Fitting a nanobody to a helical surface of ribonuclease VapC

This site on the bacterial ribonuclease VapC posed a problem of mixed chemistry. Its helices and loops set tyrosines, prolines and small aliphatic residues among polar and charged groups, so a binder had to cover nonpolar surface without stranding hydrogen-bonding partners. All structures and binding effects described here were computed, not measured.

Target sequence: MAYLDTSVLGSYYCPETLSAAVNRALAALPAPAISPLVDVEFCSLLALKVRQRELTRAAAQKALAQFRQHLSDGYYQSLEIGAREYDIARTWLAGFNTPLRTLDALHLACAHAHGRTLWTTDKPLAQAAHALGVNHRLLKV

Starting nanobody: QVQLQESGGGLVQAGGSLRLSCAVSGITFSKYNMYWYRQAPGKQRELVAIINIADLTFYADSAKGRFTISRDNTKNTVYLQMDNLKPEDTAVYYCNASRFRRGYWGQGTQVTVSS

Here is the predicted structure of the unmutated complex.
Amino acid sequence: MAYLDTSVLGSYYCPETLSAAVNRALAALPAPAISPLVDVEFCSLLALKVRQRELTRAAAQKALAQFRQHLSDGYYQSLEIGAREYDIARTWLAGFNTPLRTLDALHLACAHAHGRTLWTTDKPLAQAAHALGVNHRLLKV
Amino acid sequence: QVQLQESGGGLVQAGGSLRLSCAVSGITFSKYNMYWYRQAPGKQRELVAIINIADLTFYADSAKGRFTISRDNTKNTVYLQMDNLKPEDTAVYYCNASRFRRGYWGQGTQVTVSS
């Protein structure tokens, strides 16, 4: 049972070096979960790619439309980030012994509080998850 | 039954071209990301190209500038146009169709590039 951070969606919807590994992993996964944070971050990721001319606006709109259709078709379970998840993230950050930033801490807290394995393509996030004892999987080639 | 059938392989001289096809049945083709992989004798299977359901593409470094992936959702077929072929392109080429919770492989088609 997996919670996907935004890096996984980026690789799935915008083909790149890790996309084949991400696709194989997701093909075997029966019920991936995300949060509304992932939804917002995916929009931000696409906007950045357009500003940097890595994608045209039309290509970004197509990628977003596919993500929205997957949401509508029920392929993702949506997990909430509420007071409990904020408390967990705050506690981890207040330990002053991780390089986590706010959004990554919230992804980890969401996965942890809902008993999900965090899936990510981001090595620093996976390292932080390991150090905090949070179940995780780094998707790599 | 889901079937992915590759075709278009064969023997070709270096510098030549081949067009591979993968005809897909038994799934809603337009909902699947499509991949070409290859496997040379004694090597691990490696990614060649990707085309997703939004028609965004990616190419492995070995394929960039020489290979072109495309898809035709009306024919349920993905293509790999291979130009300027080199002996190191000799491999069995496989198509793969994948989405959440589903992934399928073809049987492969042999491409042999002679000097």

Numbering runs sequentially along each chain, with no antibody scheme, and every edit was made in the binder. The starting nanobody served as the first working design.

1. Ala54Leu + Thr57Lys + Phe100Glu altered CDR2 and CDR3. Ala54 had rested on target Lys62, Thr57 had grazed target Pro15, and Phe100 had sat among target Tyr12, Leu26, Pro32, Tyr75 and Tyr76. The result was a large predicted loss, and the mutant could not be placed reliably. Putting a carboxylate into that hydrophobic pocket was the likeliest cause, although the other edits may have contributed.

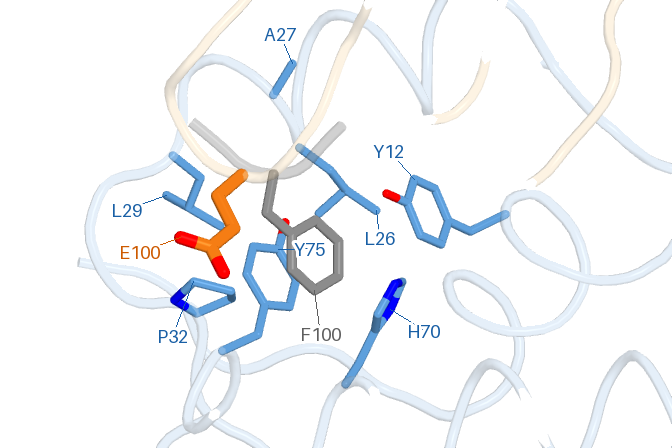
Phe100Glu is shown near target Tyr12, Leu26, Pro32 and Tyr75, with the old side chain gray, the new one orange and target residues blue. The close-ups each come from a single predicted structure, whose polar contacts are dashed; the description keeps to bonds found in a majority of the models.

2. Next came Asn33Met + Asn52Leu + Leu56Met. Asn33 in CDR1 had hydrogen-bonded to target Asn23. In CDR2, Asn52 had bonded to the target's Tyr13 backbone and touched its Pro15, while Leu56 had covered target Pro15 and Ala59. A large predicted loss followed, with no dependable binding mode. Neither asparagine replacement could reproduce an amide's hydrogen bonds, which probably mattered.

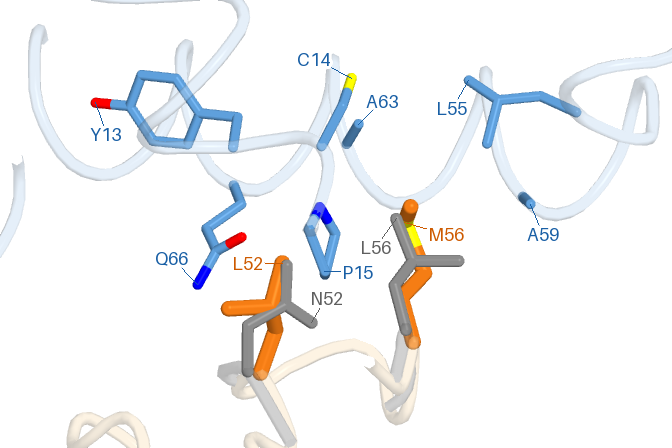
Leu56Met and Asn52Leu are shown with target Tyr13, Pro15, Leu55 and Ala59.

3. Phe100Ile + Arg102Ala changed two CDR3 residues, the ring in the tyrosine-lined pocket and an arginine that had paired backbone to backbone with target Ala27. This gave a predicted gain and became the working design. Ile100 kept the ring's neighbors and added a hydrogen bond from its backbone to target Tyr12, while Ala102 preserved the backbone pairing. Binder Arg101 settled against target Tyr75, although binder Asn33 lost its hydrogen bond and binder Leu56 left target Ala59. Smaller side chains may have let the loop seat more snugly.

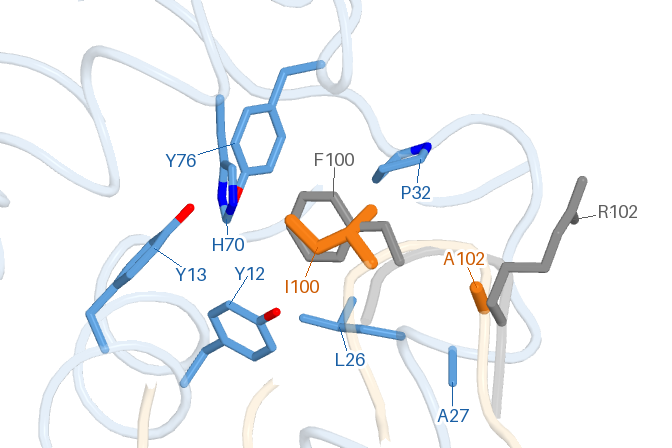
Phe100Ile and Arg102Ala are shown with target Tyr12, Leu26, Ala27, Pro32 and Tyr76.

4. Asn33Lys + Tyr35Phe lay in CDR1. Asn33 by now only brushed target Tyr12, Asn23 and Gln66, whereas Tyr35 leaned on target Asn23 and hydrogen-bonded to it. The predicted loss was large, and no convincing complex emerged. Removing the tyrosine hydroxyl plausibly cost that bond, but the longer, charged lysine could also have interfered.

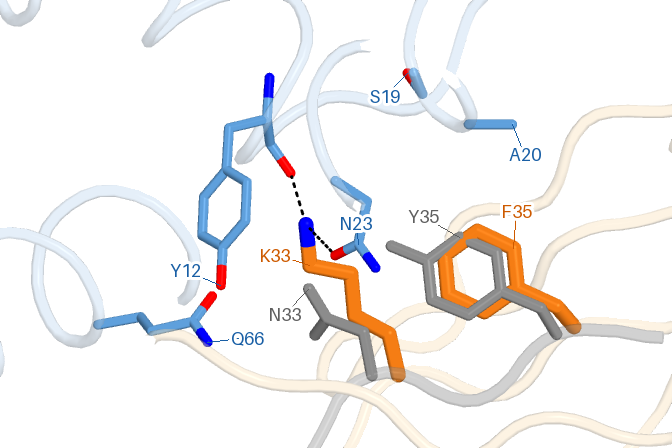
Asn33Lys and Tyr35Phe are shown with target Tyr12, Ala20, Asn23 and Gln66.

5. Ala54Ile + Gly103Glu enlarged a CDR2 alanine lying against target Lys62 and a CDR3 glycine that scarcely reached target Ala27. The pair brought a predicted gain and was carried forward. Ile54 spanned target Lys62 and Ala63, and Glu103 formed a salt bridge with target Arg24. Broader nonpolar packing, charge complementarity or both could explain the improvement.

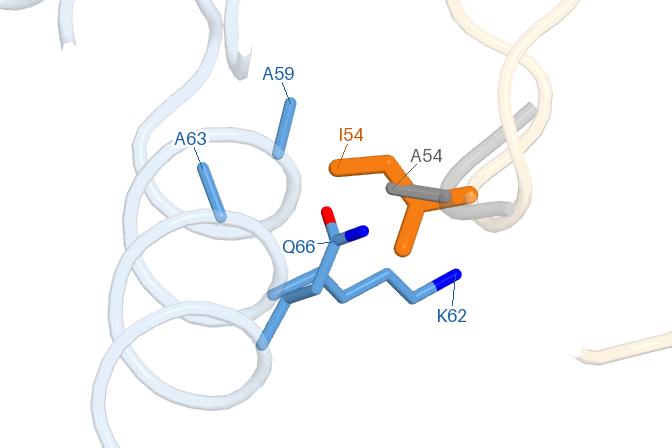
Ala54Ile is shown with target Ala59, Lys62, Ala63 and Gln66.

6. The next mutant was Ile53Val + Arg99Lys + Arg101Gly. Ile53 in CDR2 had touched target Gln66. In CDR3, both arginines had lain against target Tyr75, with Arg99 hydrogen-bonding to it; Arg101 had also contacted target Pro30 and bonded to the target backbone there and at Leu26. Another predicted gain made this the working design. Val53 kept its contact, Lys99 only skimmed the surface, and Gly101 retained just the backbone bond to target Leu26. The contacts did not explain the gain, though they suggested that both arginine side chains were dispensable.

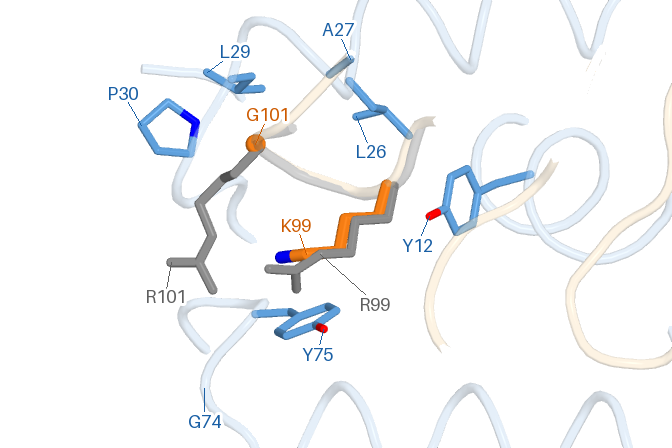
Arg101Gly and Arg99Lys are shown with target Leu26, Ala27, Pro30 and Tyr75.

7. Tyr35Phe + Asn52Asp + Phe58Met replaced the hydrogen-bond partners of target Asn23 and Tyr13, along with a CDR2 ring lying across target Pro15, Glu16 and Thr17. It produced a large predicted loss. The nanobody shifted: Phe35 met target Ala20 and Asn23 without a hydrogen bond, Asp52 and Met58 merely grazed target Leu18, and binder Ile50 and Leu56 left target Pro15 and Leu55, respectively. Charged aspartate cannot donate a hydrogen bond as asparagine can, which may have helped dislodge CDR2.

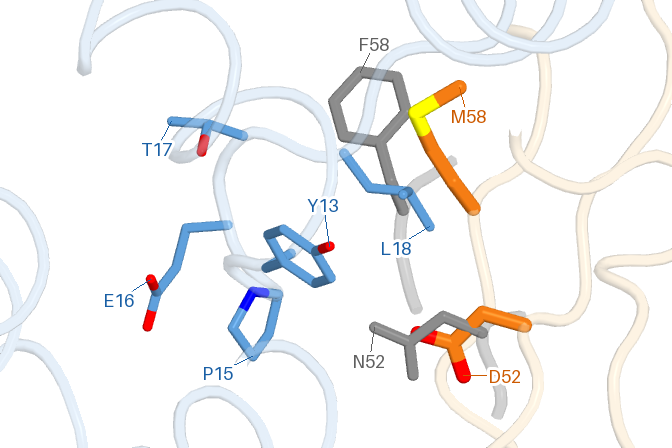
Phe58Met and Asn52Asp are shown with target Tyr13, Pro15, Glu16, Thr17 and Leu18.

8. Ile54Arg + Gly101Met exchanged the isoleucine on target Lys62 and Ala63 and the glycine bonded to the target's Leu26 backbone. Here the prediction was a large loss, without a trustworthy placement. Arginine may have been repelled by the target lysine, or CDR3 may have needed glycine's flexibility by this stage.

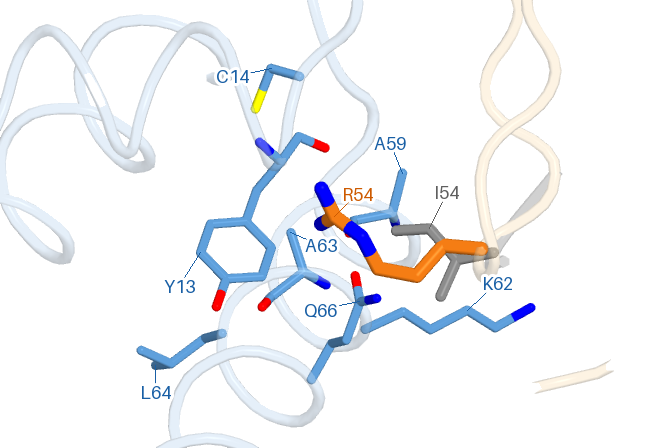
Ile54Arg is laid onto the working design's pose beside target Ala59, Lys62, Ala63 and Gln66.

9. Asn52Tyr + Ser98Ala changed the asparagine at target Tyr13 and Pro15, and a CDR3 serine in faint contact with target Asn23 and Ala27. This mutant suffered a large predicted loss. Yet Tyr52 bonded to target Ser19 and the target backbone at Ser11 and Tyr12, and lay against target Tyr12, Tyr13 and Pro15. Binder Ile50 lost target Pro15, so the bulky ring may have disturbed neighboring packing despite its own new contacts.

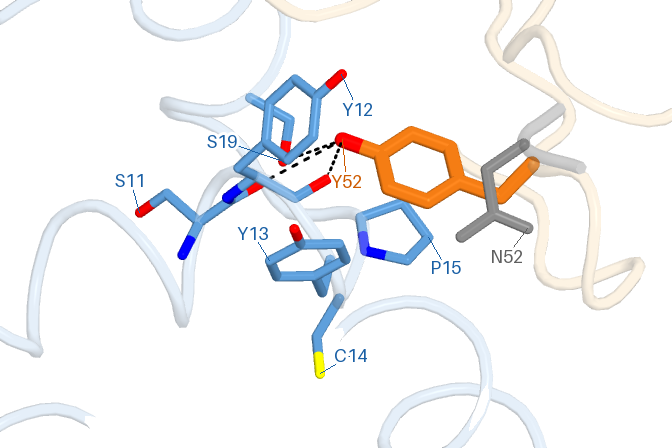
Asn52Tyr is shown with target Ser11, Tyr12, Tyr13, Pro15 and Ser19.

10. Ile50Gln + Ile54Glu made two CDR2 positions polar. Ile50 had covered target Pro15 and Ser19, and Ile54 target Lys62 and Ala63. The outcome was a predicted loss. Gln50 kept only the proline and Glu54 only the lysine, with no salt bridge appearing. Both sites seemed better served by branched hydrocarbon, though their effects could not be separated.

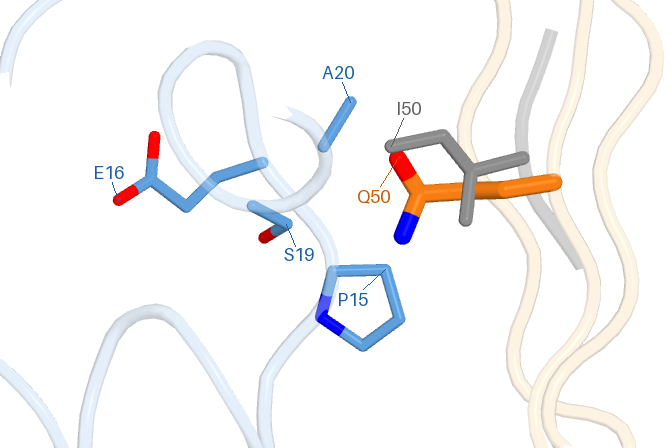
Ile50Gln is shown with target Pro15, Glu16, Ser19 and Ala20.

11. Ile50Leu + Leu56Met + Ser98Leu came next. Ile50 had met target Pro15 and Ser19, Leu56 had met target Pro15 and Leu55, and Ser98 had hardly engaged the surface. Together the edits gave a predicted loss. Met56 added target Ala59, and Leu98 reached target Asn23, Arg24 and Ala27, but Leu50 lost target Ser19 and binder Glu103 came off target Ala27. The new packing may have displaced more useful contacts.

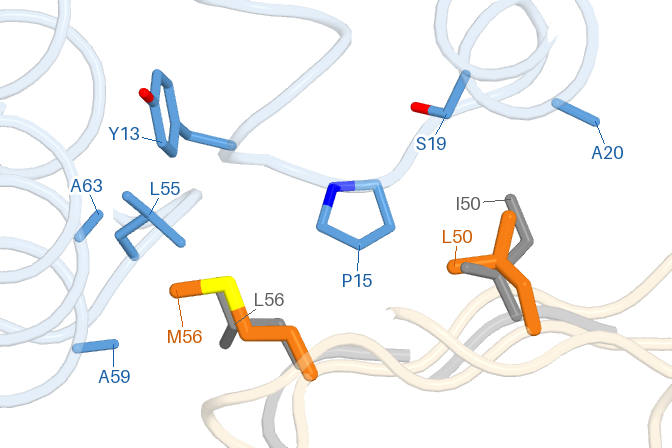
Leu56Met and Ile50Leu are shown with target Pro15, Ser19, Leu55 and Ala59.

12. Leu56Ile + Phe58Val introduced beta-branched residues where leucine had bridged target Pro15 and Leu55 and phenylalanine had covered target Pro15 through Thr17. A large predicted loss resulted. Val58 kept the same neighbors, but Ile56 no longer reached target Leu55 and binder Ile50 slipped off target Pro15. Hydrophobicity alone was apparently insufficient, and shape and reach probably counted too.

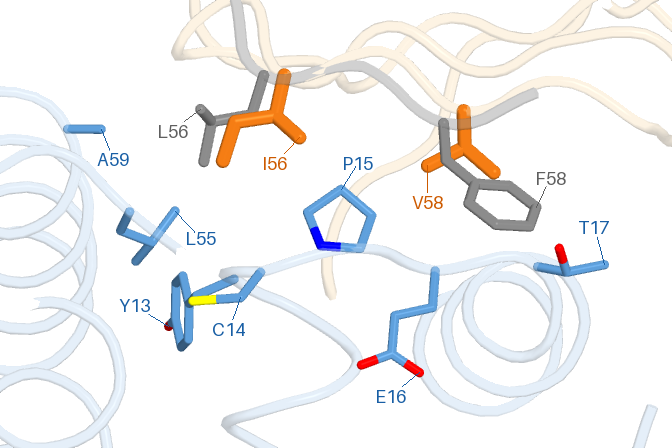
Phe58Val and Leu56Ile are shown with target Pro15, Glu16, Thr17 and Leu55.

13. Asn52Arg + Val53Gly altered adjacent CDR2 residues, one bonded to the target's Tyr13 backbone and the other resting on its Gln66. The mutant showed a large predicted loss. Arg52 bonded instead to target Asn23 and the target's Tyr12 backbone, and Gly53 made no lasting contact. Binder Asp55 gained a salt bridge to target Lys62, but binder Ile54 lost its packing and binder Ile50 left target Pro15. The new polar contacts seemingly could not repay that disruption.

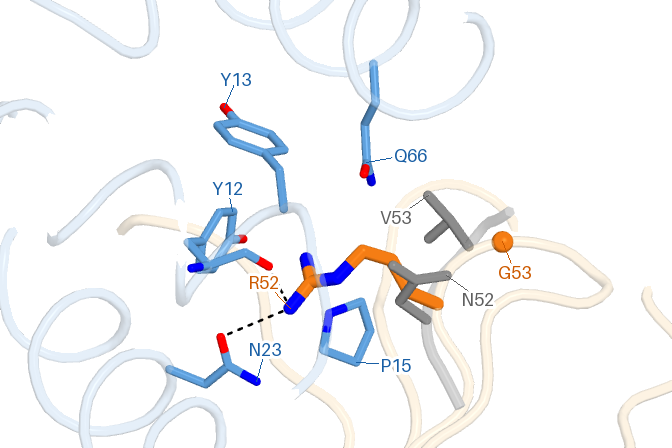
Asn52Arg and Val53Gly are shown with target Tyr12, Tyr13, Pro15, Asn23 and Gln66.

14. Thr57Ile + Phe58Tyr changed the threonine at the edge of target Pro15 and the ring over target Pro15 through Thr17. Predicted binding was essentially unchanged, so the working design stood. Ile57 remained peripheral, while Tyr58 kept the ring's packing and hydrogen-bonded to target Thr17. That bond may simply have replaced one to water.

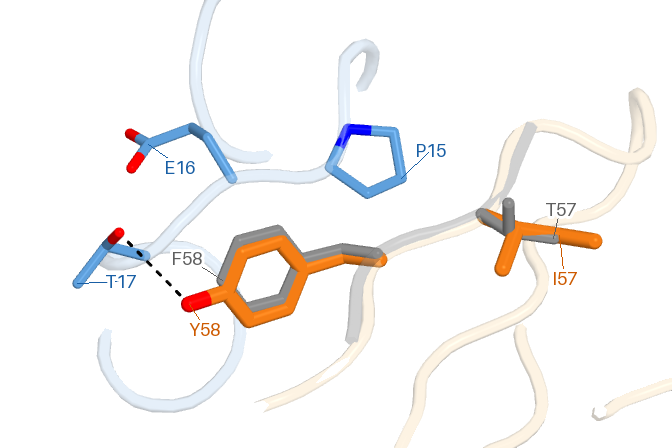
Phe58Tyr and Thr57Ile are shown with target Pro15, Glu16 and Thr17.

15. Asn52Gly + Ala102Phe removed the side chain facing target Tyr13 and Pro15 and enlarged the residue paired with the target's Ala27 backbone. This came out as a predicted loss. Gly52 had no stable contact, Phe102 made only the existing backbone bond, and binder Lys99 gained a hydrogen bond to target Tyr75. The missing amide was the likelier cause.

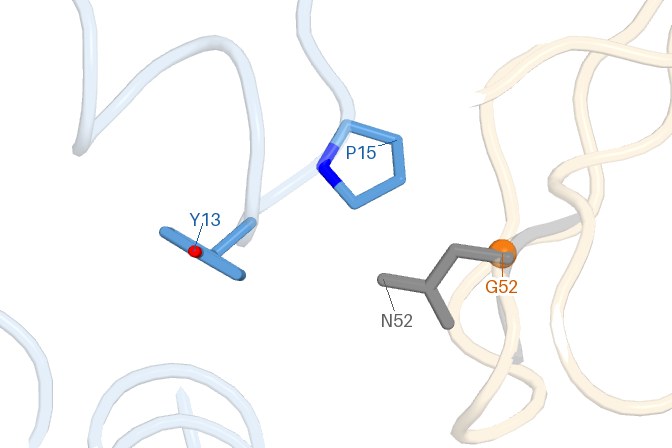
Asn52Gly is shown with target Tyr13 and Pro15.

The best design overall was mutant 6, a large predicted gain over the start with a confidently modelled interface. It carried Ile53Val + Ala54Ile + Arg99Lys + Phe100Ile + Arg101Gly + Arg102Ala + Gly103Glu.

Final sequence: QVQLQESGGGLVQAGGSLRLSCAVSGITFSKYNMYWYRQAPGKQRELVAIINVIDLTFYADSAKGRFTISRDNTKNTVYLQMDNLKPEDTAVYYCNASKIGAEYWGQGTQVTVSS

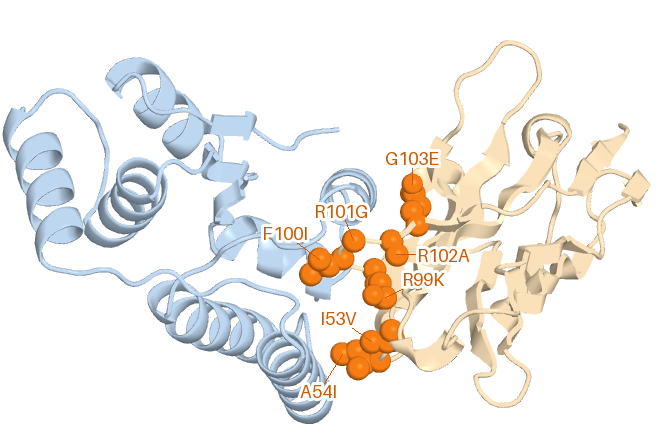
The whole final complex is shown with the target pale blue, the binder pale orange and side chains that differ from the start as orange spheres.

Because edits always came in groups, preferences at single positions remained inferences. In CDR3, the predictions favored a hydrophobic Ile100 in the target's tyrosine-lined pocket, followed by small residues at 101 and 102 bonding through their backbones. Binder Glu103 lay against target Arg24 and Ala27, although its salt bridge was not evident in the final model.

Around target Pro15, they favored closely fitted binder residues: aliphatic Ile50 and Leu56, an aromatic ring at 58, and the small neutral amide of Asn52 bonded to the target backbone. Binder Val53 and Ile54 supplied branched hydrocarbon for the helix bearing target Lys62, and binder Tyr35 supplied a hydroxyl for target Asn23. The predictions argued against replacing Asn52, removing that hydroxyl, putting charge at binder positions 54 or 100, or trading the packing around target Pro15 for extra hydrogen bonds.